How does a protein grip a surface where oily and charged side chains sit side by side? This site on a dirigent protein from the Euphorbiaceae mixes phenylalanines and prolines with acidic and basic residues, spread over loops and a stretch of strand. The binder is a nanobody.

Target sequence: MKGKVFFTWVMILCVVKLNVQGEYHTETVPAIPMKEKITKLSFFYHVNLGGKIPTAVQIAQPNVTRDERQFLPFGTLFAVNNALRVGTKPTSKLIGRAKGLTLAASQEDDKHLILVNYQDIGFITGKFNGSSFIVCSRDPIFEPEHELAVVGGRQKLRMVTGFVKVQTVFIDFASGYGVFKYDVTLFQRLRLASSTDINQYDIV

Starting nanobody: QVQLQESGGGLVQAGGSLRLSCAASGSVNSNYVTTWYRQAPGKQREWVATMLVDGSTLYASSVEGRFTLSRDNAKNTVYLQMNSLKPEDTAVYYCNLIQGFYFYWGQGTQVTVSS

Predicted starting complex, target first:
């Protein structure tokens, strides 16, 4: 989106003069050549619903009569700010946050609990500091190994797609604390730089 | 409804073994998650081990390599085999089961490991 504003504005000005009345601004240009890049990264995802400083809090639940022993009733919604760390210990170096929503989306006809995650996975250190990728995905937390879908990204991770392989390190359902290994594979289409240096980072 | 009954606790010398059982009765199917917790006097409840719906097992670092979960589906029973027991394993052990999105708890069984 950014980085080519000058070129984009010149093209916009030409188009705008032709399509002013009653329309929003548009510009259509021929596609430019792109290179696909694969990025792999790994970290540990820490969730904590309890204690003095929880990283996930319930913000909604269904207003219907239910068995009081029900674990994560259908329609339960959490706001999340879960920690991304280099290791499995809660004292391990913090490298980012997963921010967003988690929804309990199973009913009695499902075999097991399914969560749906809507999360921005952002970094505060390293190569991708200030960048993030977006997970919008089914999350079957009772399965020890599973996959999450990556549907987009921001900044240095603009236009990524991909997947996360999730491995449960441990999970304490009663206390609401868990640690998961995230093995991330990202595919990104990047504009080709000048003809001689395709390893440059200037992605549009 | 599901009811849980733990058994197999007792007094054992350090280095010894015990097998705890968590027997589920009532409306039980094969899609449940079983977790063992333990609580020593004056301490907070500690997660010990979990068996997930596909039979996969997860262990706390303090017990990994010494404790083993197994399941007998015909008896709706999950076992915790505890080997190389240490005095710090002394606690009341609780079984927790999640089925149909509900928690169920047992009453607990005492494990005492003498030095």

Every structure and binding effect described here is computed rather than measured. Residues are numbered sequentially along each chain, not by an antibody scheme. Each step makes substitutions in the best nanobody so far, the incumbent, and is judged against it.

With Ile98Val, is binding to the target tightened or loosened?

Prediction: Loosened, by the look of it. In the binder's CDR3 loop, Ile98 rests against target Phe142 and Phe173. Valine is a carbon shorter, but this variant cannot be placed reliably on the target, so the cause is uncertain. The starting design stays.

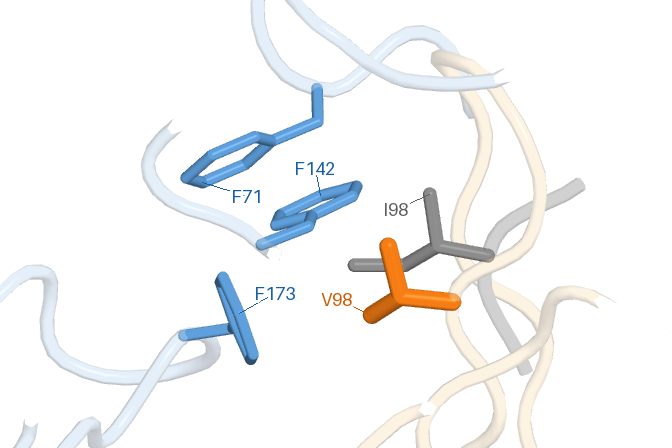
Ile98Val beside target Phe71, Phe142 and Phe173, with the old side chain gray, the new one orange and target residues blue. Each close-up shows one of several predicted models, with close polar atoms joined by dashes; only those that persist from model to model count as bonds in the text.

If Thr50Met/Val53Leu were made, would you call the result a stronger or weaker binder?

Prediction: Stronger. Both positions lie in CDR2. Thr50 only grazes target Ile171, whereas methionine lies against both Ile171 and Phe173. Leu53 keeps valine's contact with target Phe142 and adds His112. Longer nonpolar side chains plausibly cover more surface, although binder Val33 loses target Phe173. The pair is carried forward.

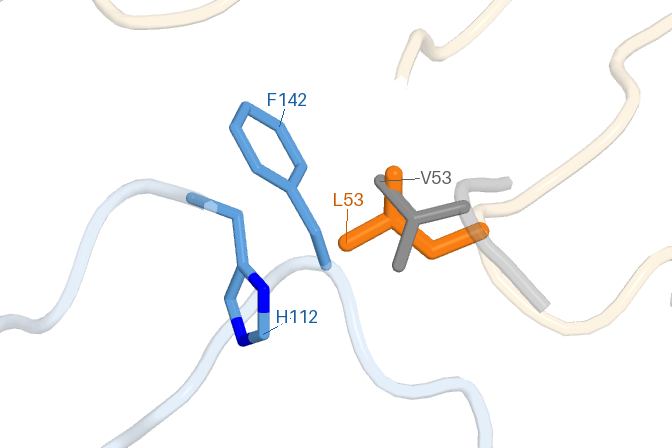
Val53Leu beside target His112 and Phe142.

After Phe101Ile, does the binder attach to the target better than before?

Prediction: Yes, it attaches better. This CDR3 position keeps target Ser106 and Glu108, trades Gln107 for Gln70, and loses a backbone hydrogen bond to Phe71. Next door, binder Tyr102 gains hydrogen bonds to target Gln70 and Glu108, so the smaller residue may let its neighbour settle. Ile101 joins the incumbent.

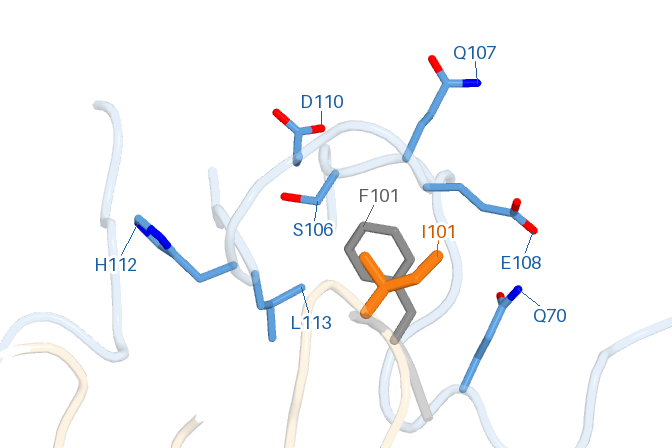
Phe101Ile among target Gln70, Ser106, Gln107 and Glu108.

Does Asn96Glu/Gly100Leu tighten or loosen binding?

Prediction: It appears to loosen it. In CDR3, position 96 skims target Phe173 either way. Leu100 meets target Glu108, Asp110 and His112, but glycine's backbone hydrogen bond to Lys111 disappears. So do hydrogen bonds from binder Tyr37 and Trp47 to target Asp172 and Ile171, losses that may outweigh the new packing. Neither substitution is kept.

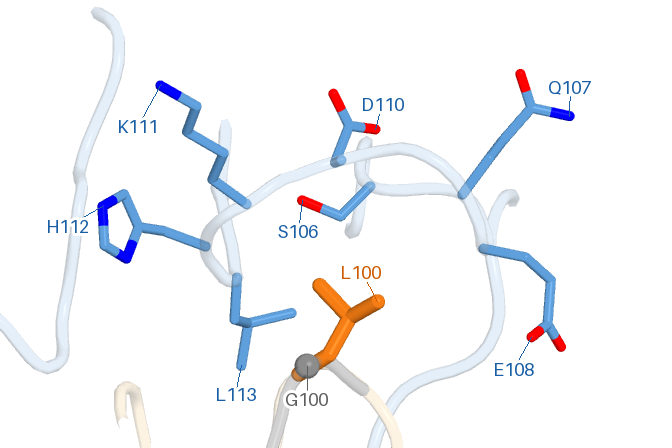
Gly100Leu near target Glu108, Asp110, Lys111 and His112.

Would Ile101Arg make a stronger or weaker binder?

Prediction: Weaker. Isoleucine touches target Gln70, Ser106 and Glu108. Arginine gives up Gln70 but forms a salt bridge with Glu108 and hydrogen bonds to the backbones of Phe71 and Ser106. These attractive contacts do not explain the result; perhaps stripping water from the charge costs more than they return. Ile101 stays.

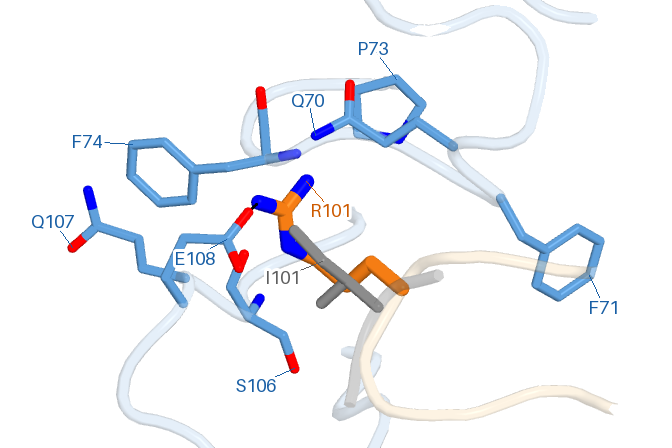
Ile101Arg near target Gln70, Phe71, Ser106 and Glu108.

Does the binder hold on better after Val33Ile/Ile98Val?

Prediction: Yes, it holds better. In CDR1, Val33 reaches only target Phe142, while Ile33 also reaches Phe173. Binder Val98 touches both rings, as isoleucine does. Ile98Val alone is unfavorable in the starting design, so growth at 33 may compensate for shrinkage at 98, though other positions have also changed since then. Both enter the incumbent.

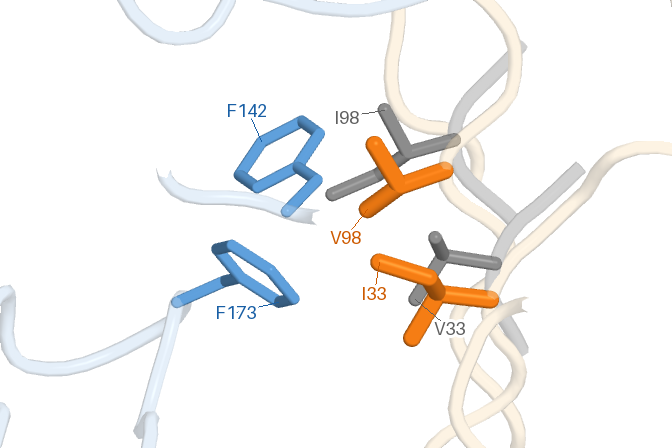
Val33Ile/Ile98Val beside target Phe142 and Phe173.

With Leu53Val, is binding tightened or loosened?

Prediction: Loosened, it seems. Leucine spans target His112 and Phe142, but valine now holds only His112. This reversal isolates half of the earlier CDR2 pair and suggests that leucine's reach matters in its own right. Leu53 remains.

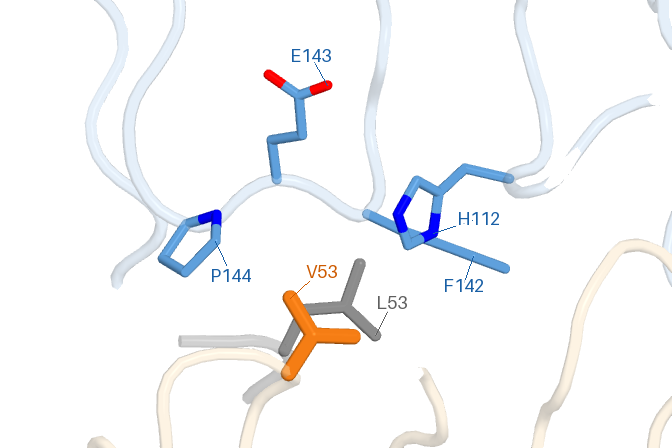
Leu53Val near target His112, Phe142, Glu143 and Pro144.

If Asp54Trp were made, would the binder be stronger or weaker?

Prediction: Neither; comparable to before. Asp54 in CDR2 sits against target Pro144. Tryptophan keeps that contact and adds Glu143, while binder Leu53 and Ser56 pick up contacts on the same loop. Touching more of the target evidently need not help, and the incumbent keeps Asp54.

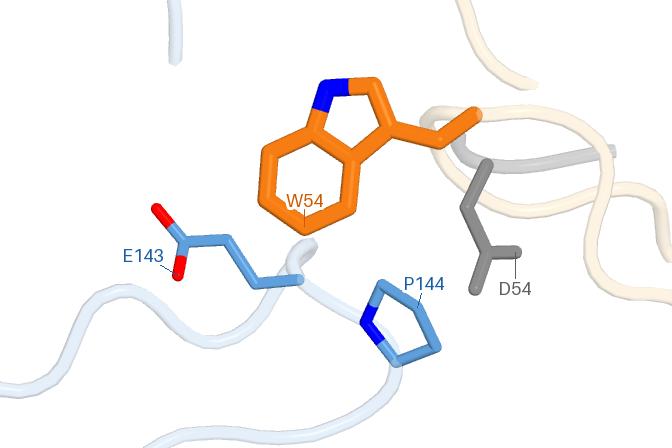
Asp54Trp beside target Glu143 and Pro144.

After Asp54Ser/Tyr102Arg, does the binder attach better?

Prediction: No, it attaches less well. Ser54 still meets target Pro144. Tyr102 lies across target Asp67, Arg69, Gln70 and Glu108, hydrogen bonding to the last. Arginine forms salt bridges with both acids but brings its positive charge close to Arg69. Repulsion may contribute, though the two substitutions cannot be separated here. Both are dropped.

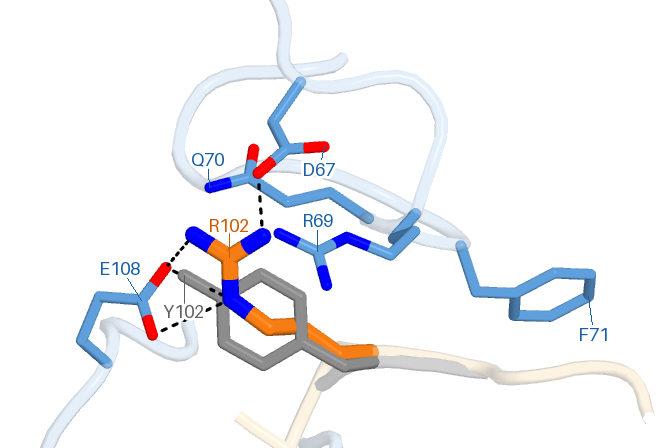
Tyr102Arg among target Asp67, Arg69, Gln70 and Glu108.

Is binding tightened or loosened by Leu52Tyr?

Prediction: Greatly loosened, by the look of it. Either residue at this CDR2 position contacts target Pro144 and Thr168, and elsewhere binder Tyr37 loses its packing against target Asp172. That hardly explains so large a drop, though a rigid ring with a polar tip may fit this space poorly. Leu52 stays.

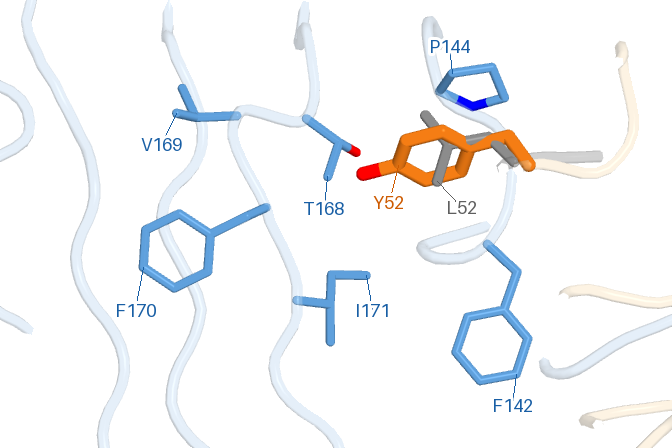
Leu52Tyr near target Phe142, Pro144, Thr168 and Ile171.

Would you call the Ile33Thr variant a stronger or weaker binder?

Prediction: Much weaker. Isoleucine nestles against target Phe142 and Phe173, while threonine loses the first and only brushes the second. Threonine is similarly branched but smaller, and its hydroxyl is probably a poor partner for these oily rings. The incumbent stands.

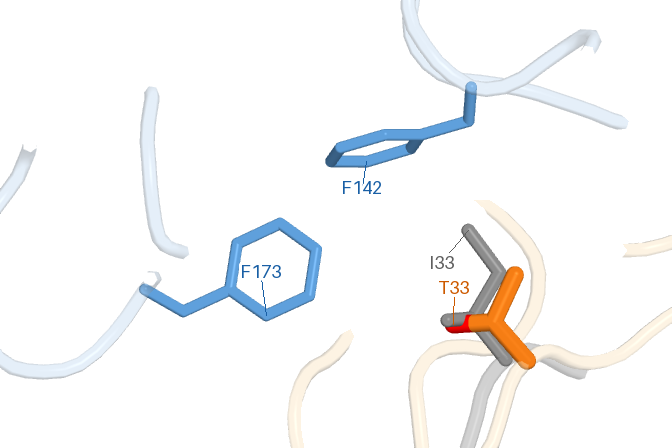
Ile33Thr beside target Phe142 and Phe173.

Does Asn31Tyr/Phe103Met leave the binder better attached?

Prediction: Yes, better attached. In CDR1, Asn31 scarcely reaches target Lys111 and His112, whereas tyrosine's broad ring rests on both. In CDR3, Met103 preserves the backbone hydrogen bond to target Arg69 and the contact with Phe71, exchanging packing on Arg69 and Gln70 for Phe173. Binder Leu53 lets go of target His112. Either substitution could supply the gain, and both are carried forward.

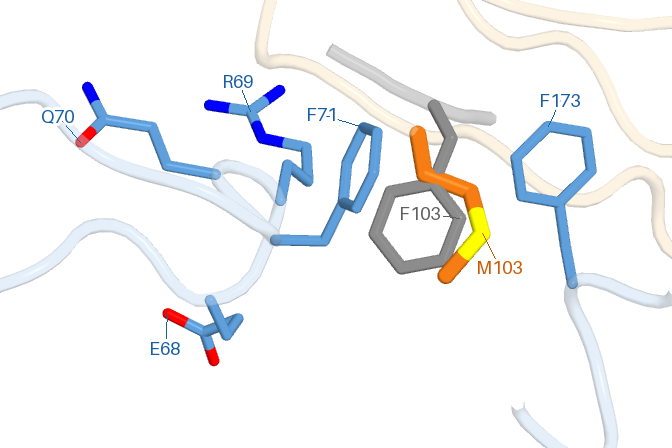
Phe103Met near target Arg69, Gln70, Phe71 and Phe173.

With Ser56Phe/Tyr102Phe, does binding tighten or loosen?

Prediction: Seemingly neither. Phe56 in CDR2 makes fuller contact with target Pro144 than serine does. Without its hydroxyl, binder residue 102 loses hydrogen bonds to target Gln70 and Glu108 and contact with Asp67. Binder Tyr37 also loses bonds to the target backbone. Added packing may offset these losses. The incumbent is unchanged.

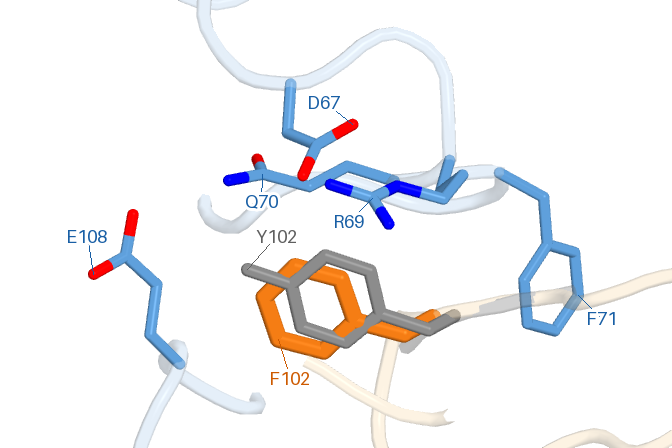
Tyr102Phe among target Asp67, Arg69, Gln70 and Glu108.

If Asn96Tyr/Val98Lys were made, would the result bind more strongly or more weakly?

Prediction: Far more weakly. Binder Asn96 only skims target Phe173, but Val98 sits among Phe71, Phe142 and Phe173. The variant has no trustworthy placement, so its contacts are unknown. Putting a charge among those rings is a likely liability, though tyrosine's bulk could also matter. Neither is kept.

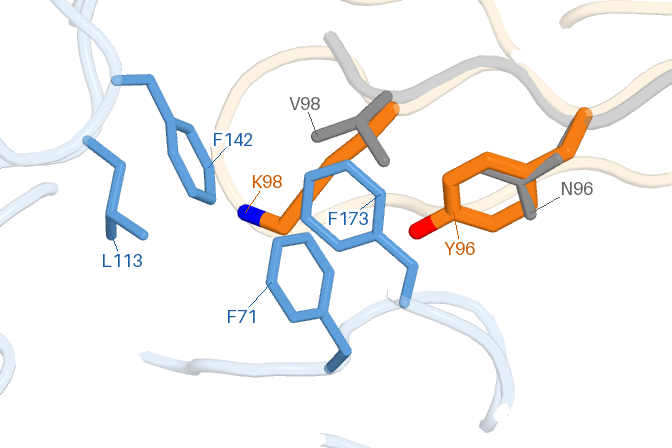
Asn96Tyr/Val98Lys laid onto the earlier design's pose, with target Phe71, Leu113, Phe142 and Phe173.

After Ser30Asp, does the binder attach better than before?

Prediction: No, about as before. Neither serine nor aspartate makes a lasting target contact from this CDR1 position, so the new charge presumably has little to act on. Ser30 stays.

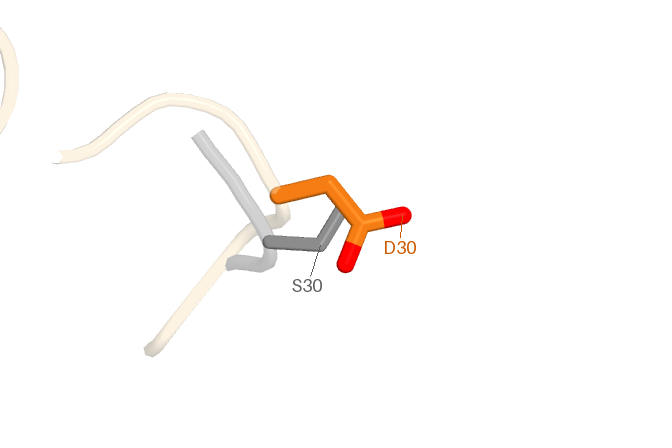
Ser30Asp, with no target residue close enough to be drawn.

Does Ile33Lys tighten or loosen the hold on the target?

Prediction: It appears to loosen it sharply. Lysine retains target Phe173 but loses Phe142, and binder Tyr31, Tyr37 and Trp47 shed interactions too. Together with the threonine result, this suggests that polarity suits position 33 poorly, whether the side chain is short or long. Ile33 remains.

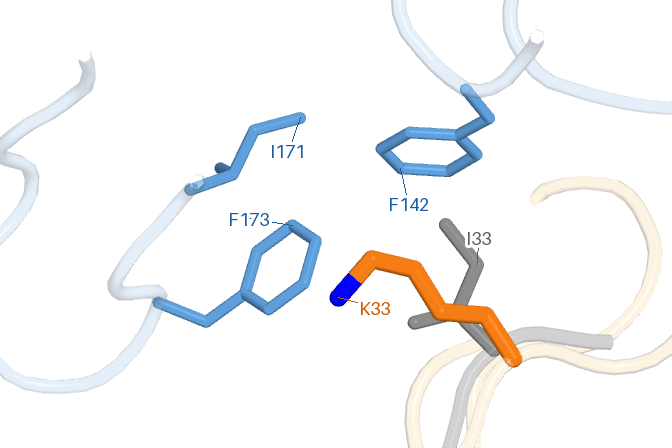
Ile33Lys beside target Phe142, Ile171 and Phe173.

Would Ile33Val/Met50Thr give a stronger or weaker binder?

Prediction: Weaker. Val33 still touches target Phe142 and Phe173, but Thr50 gives up Phe173 and hardly reaches Ile171. Binder Val98 also loses target Phe173, while Tyr37 and Trp47 of the framework lose hydrogen bonds to the target backbone. Thinner packing around Phe173 is a plausible cause, with neither substitution isolated. The incumbent holds.

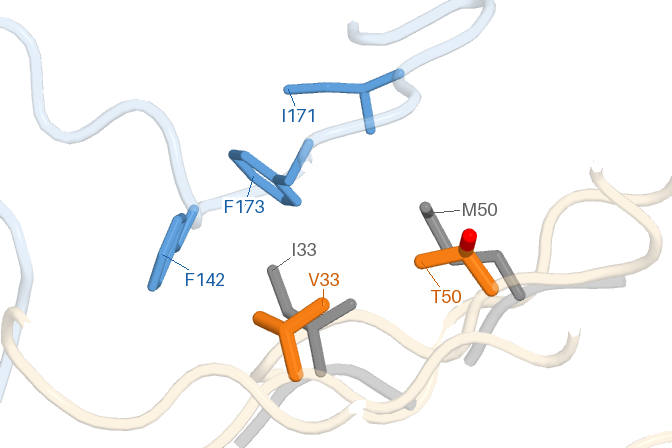
Ile33Val/Met50Thr beside target Phe142, Ile171 and Phe173.

With Tyr31Asn/Ile33Val, is binding tightened or loosened?

Prediction: Loosened, by the look of it. Asn31 keeps target Lys111 but loses His112, and Val33 keeps target Phe142 but loses Phe173. Binder Trp105 also parts from target Ala174. Both smaller side chains cover less surface, so either may be responsible. Neither is adopted.

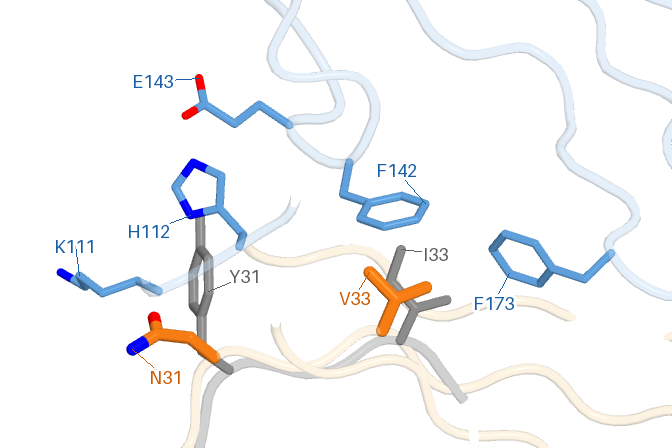
Tyr31Asn/Ile33Val near target Lys111, His112, Phe142 and Phe173.

The best design overall carries Asn31Tyr/Val33Ile/Thr50Met/Val53Leu/Ile98Val/Phe101Ile/Phe103Met. It is predicted to bind far better than the start, and its interface is modelled with confidence.

Final nanobody: QVQLQESGGGLVQAGGSLRLSCAASGSVNSYYITTWYRQAPGKQREWVAMMLLDGSTLYASSVEGRFTLSRDNAKNTVYLQMNSLKPEDTAVYYCNLVQGIYMYWGQGTQVTVSS

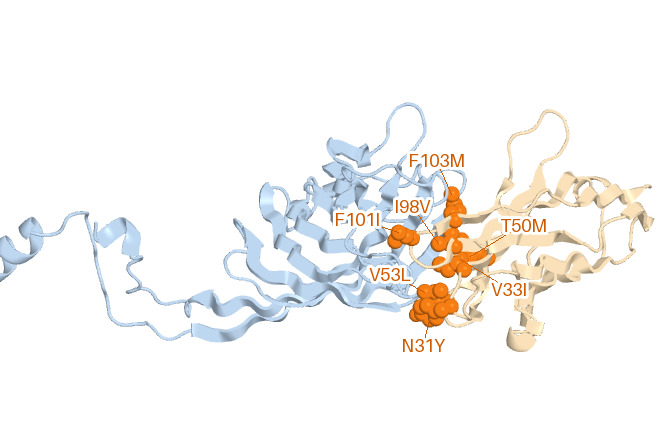
The whole final complex, with the target pale blue, the binder pale orange and side chains that differ from the start as orange spheres.

What does this target want from a binder? Above all, the predictions favor nonpolar side chains around target Phe71, Phe142 and Phe173. Binder Ile33, Met50, Leu53, Val98 and Met103 provide them, with single substitutions directly supporting Ile33 and Leu53. Nearby, binder position 52 prefers leucine to tyrosine against target Pro144 and Thr168.

Around that core, the favored design sets Tyr31 against target Lys111 and His112, and places Ile101 beside a Tyr102 that hydrogen bonds to target Gln70 and Glu108. In the final model, the backbones of binder residues 101 and 103 pair with target Phe71 and Arg69. The framework takes part too, with Tyr37 and Trp47 packing and hydrogen bonding along the target stretch from Phe170 to Ala174.

The predictions argue against polar or charged residues at binder position 33, tyrosine at 52, valine at 53 and arginine at 101. Lysine at 98, leucine at 100 and arginine at 102 are suspect, though each appears only in a pair. Extra aromatic bulk at 54 or 56 brings no evident gain. On this mixed surface, the computed advantage goes to well-fitted nonpolar packing over added salt bridges.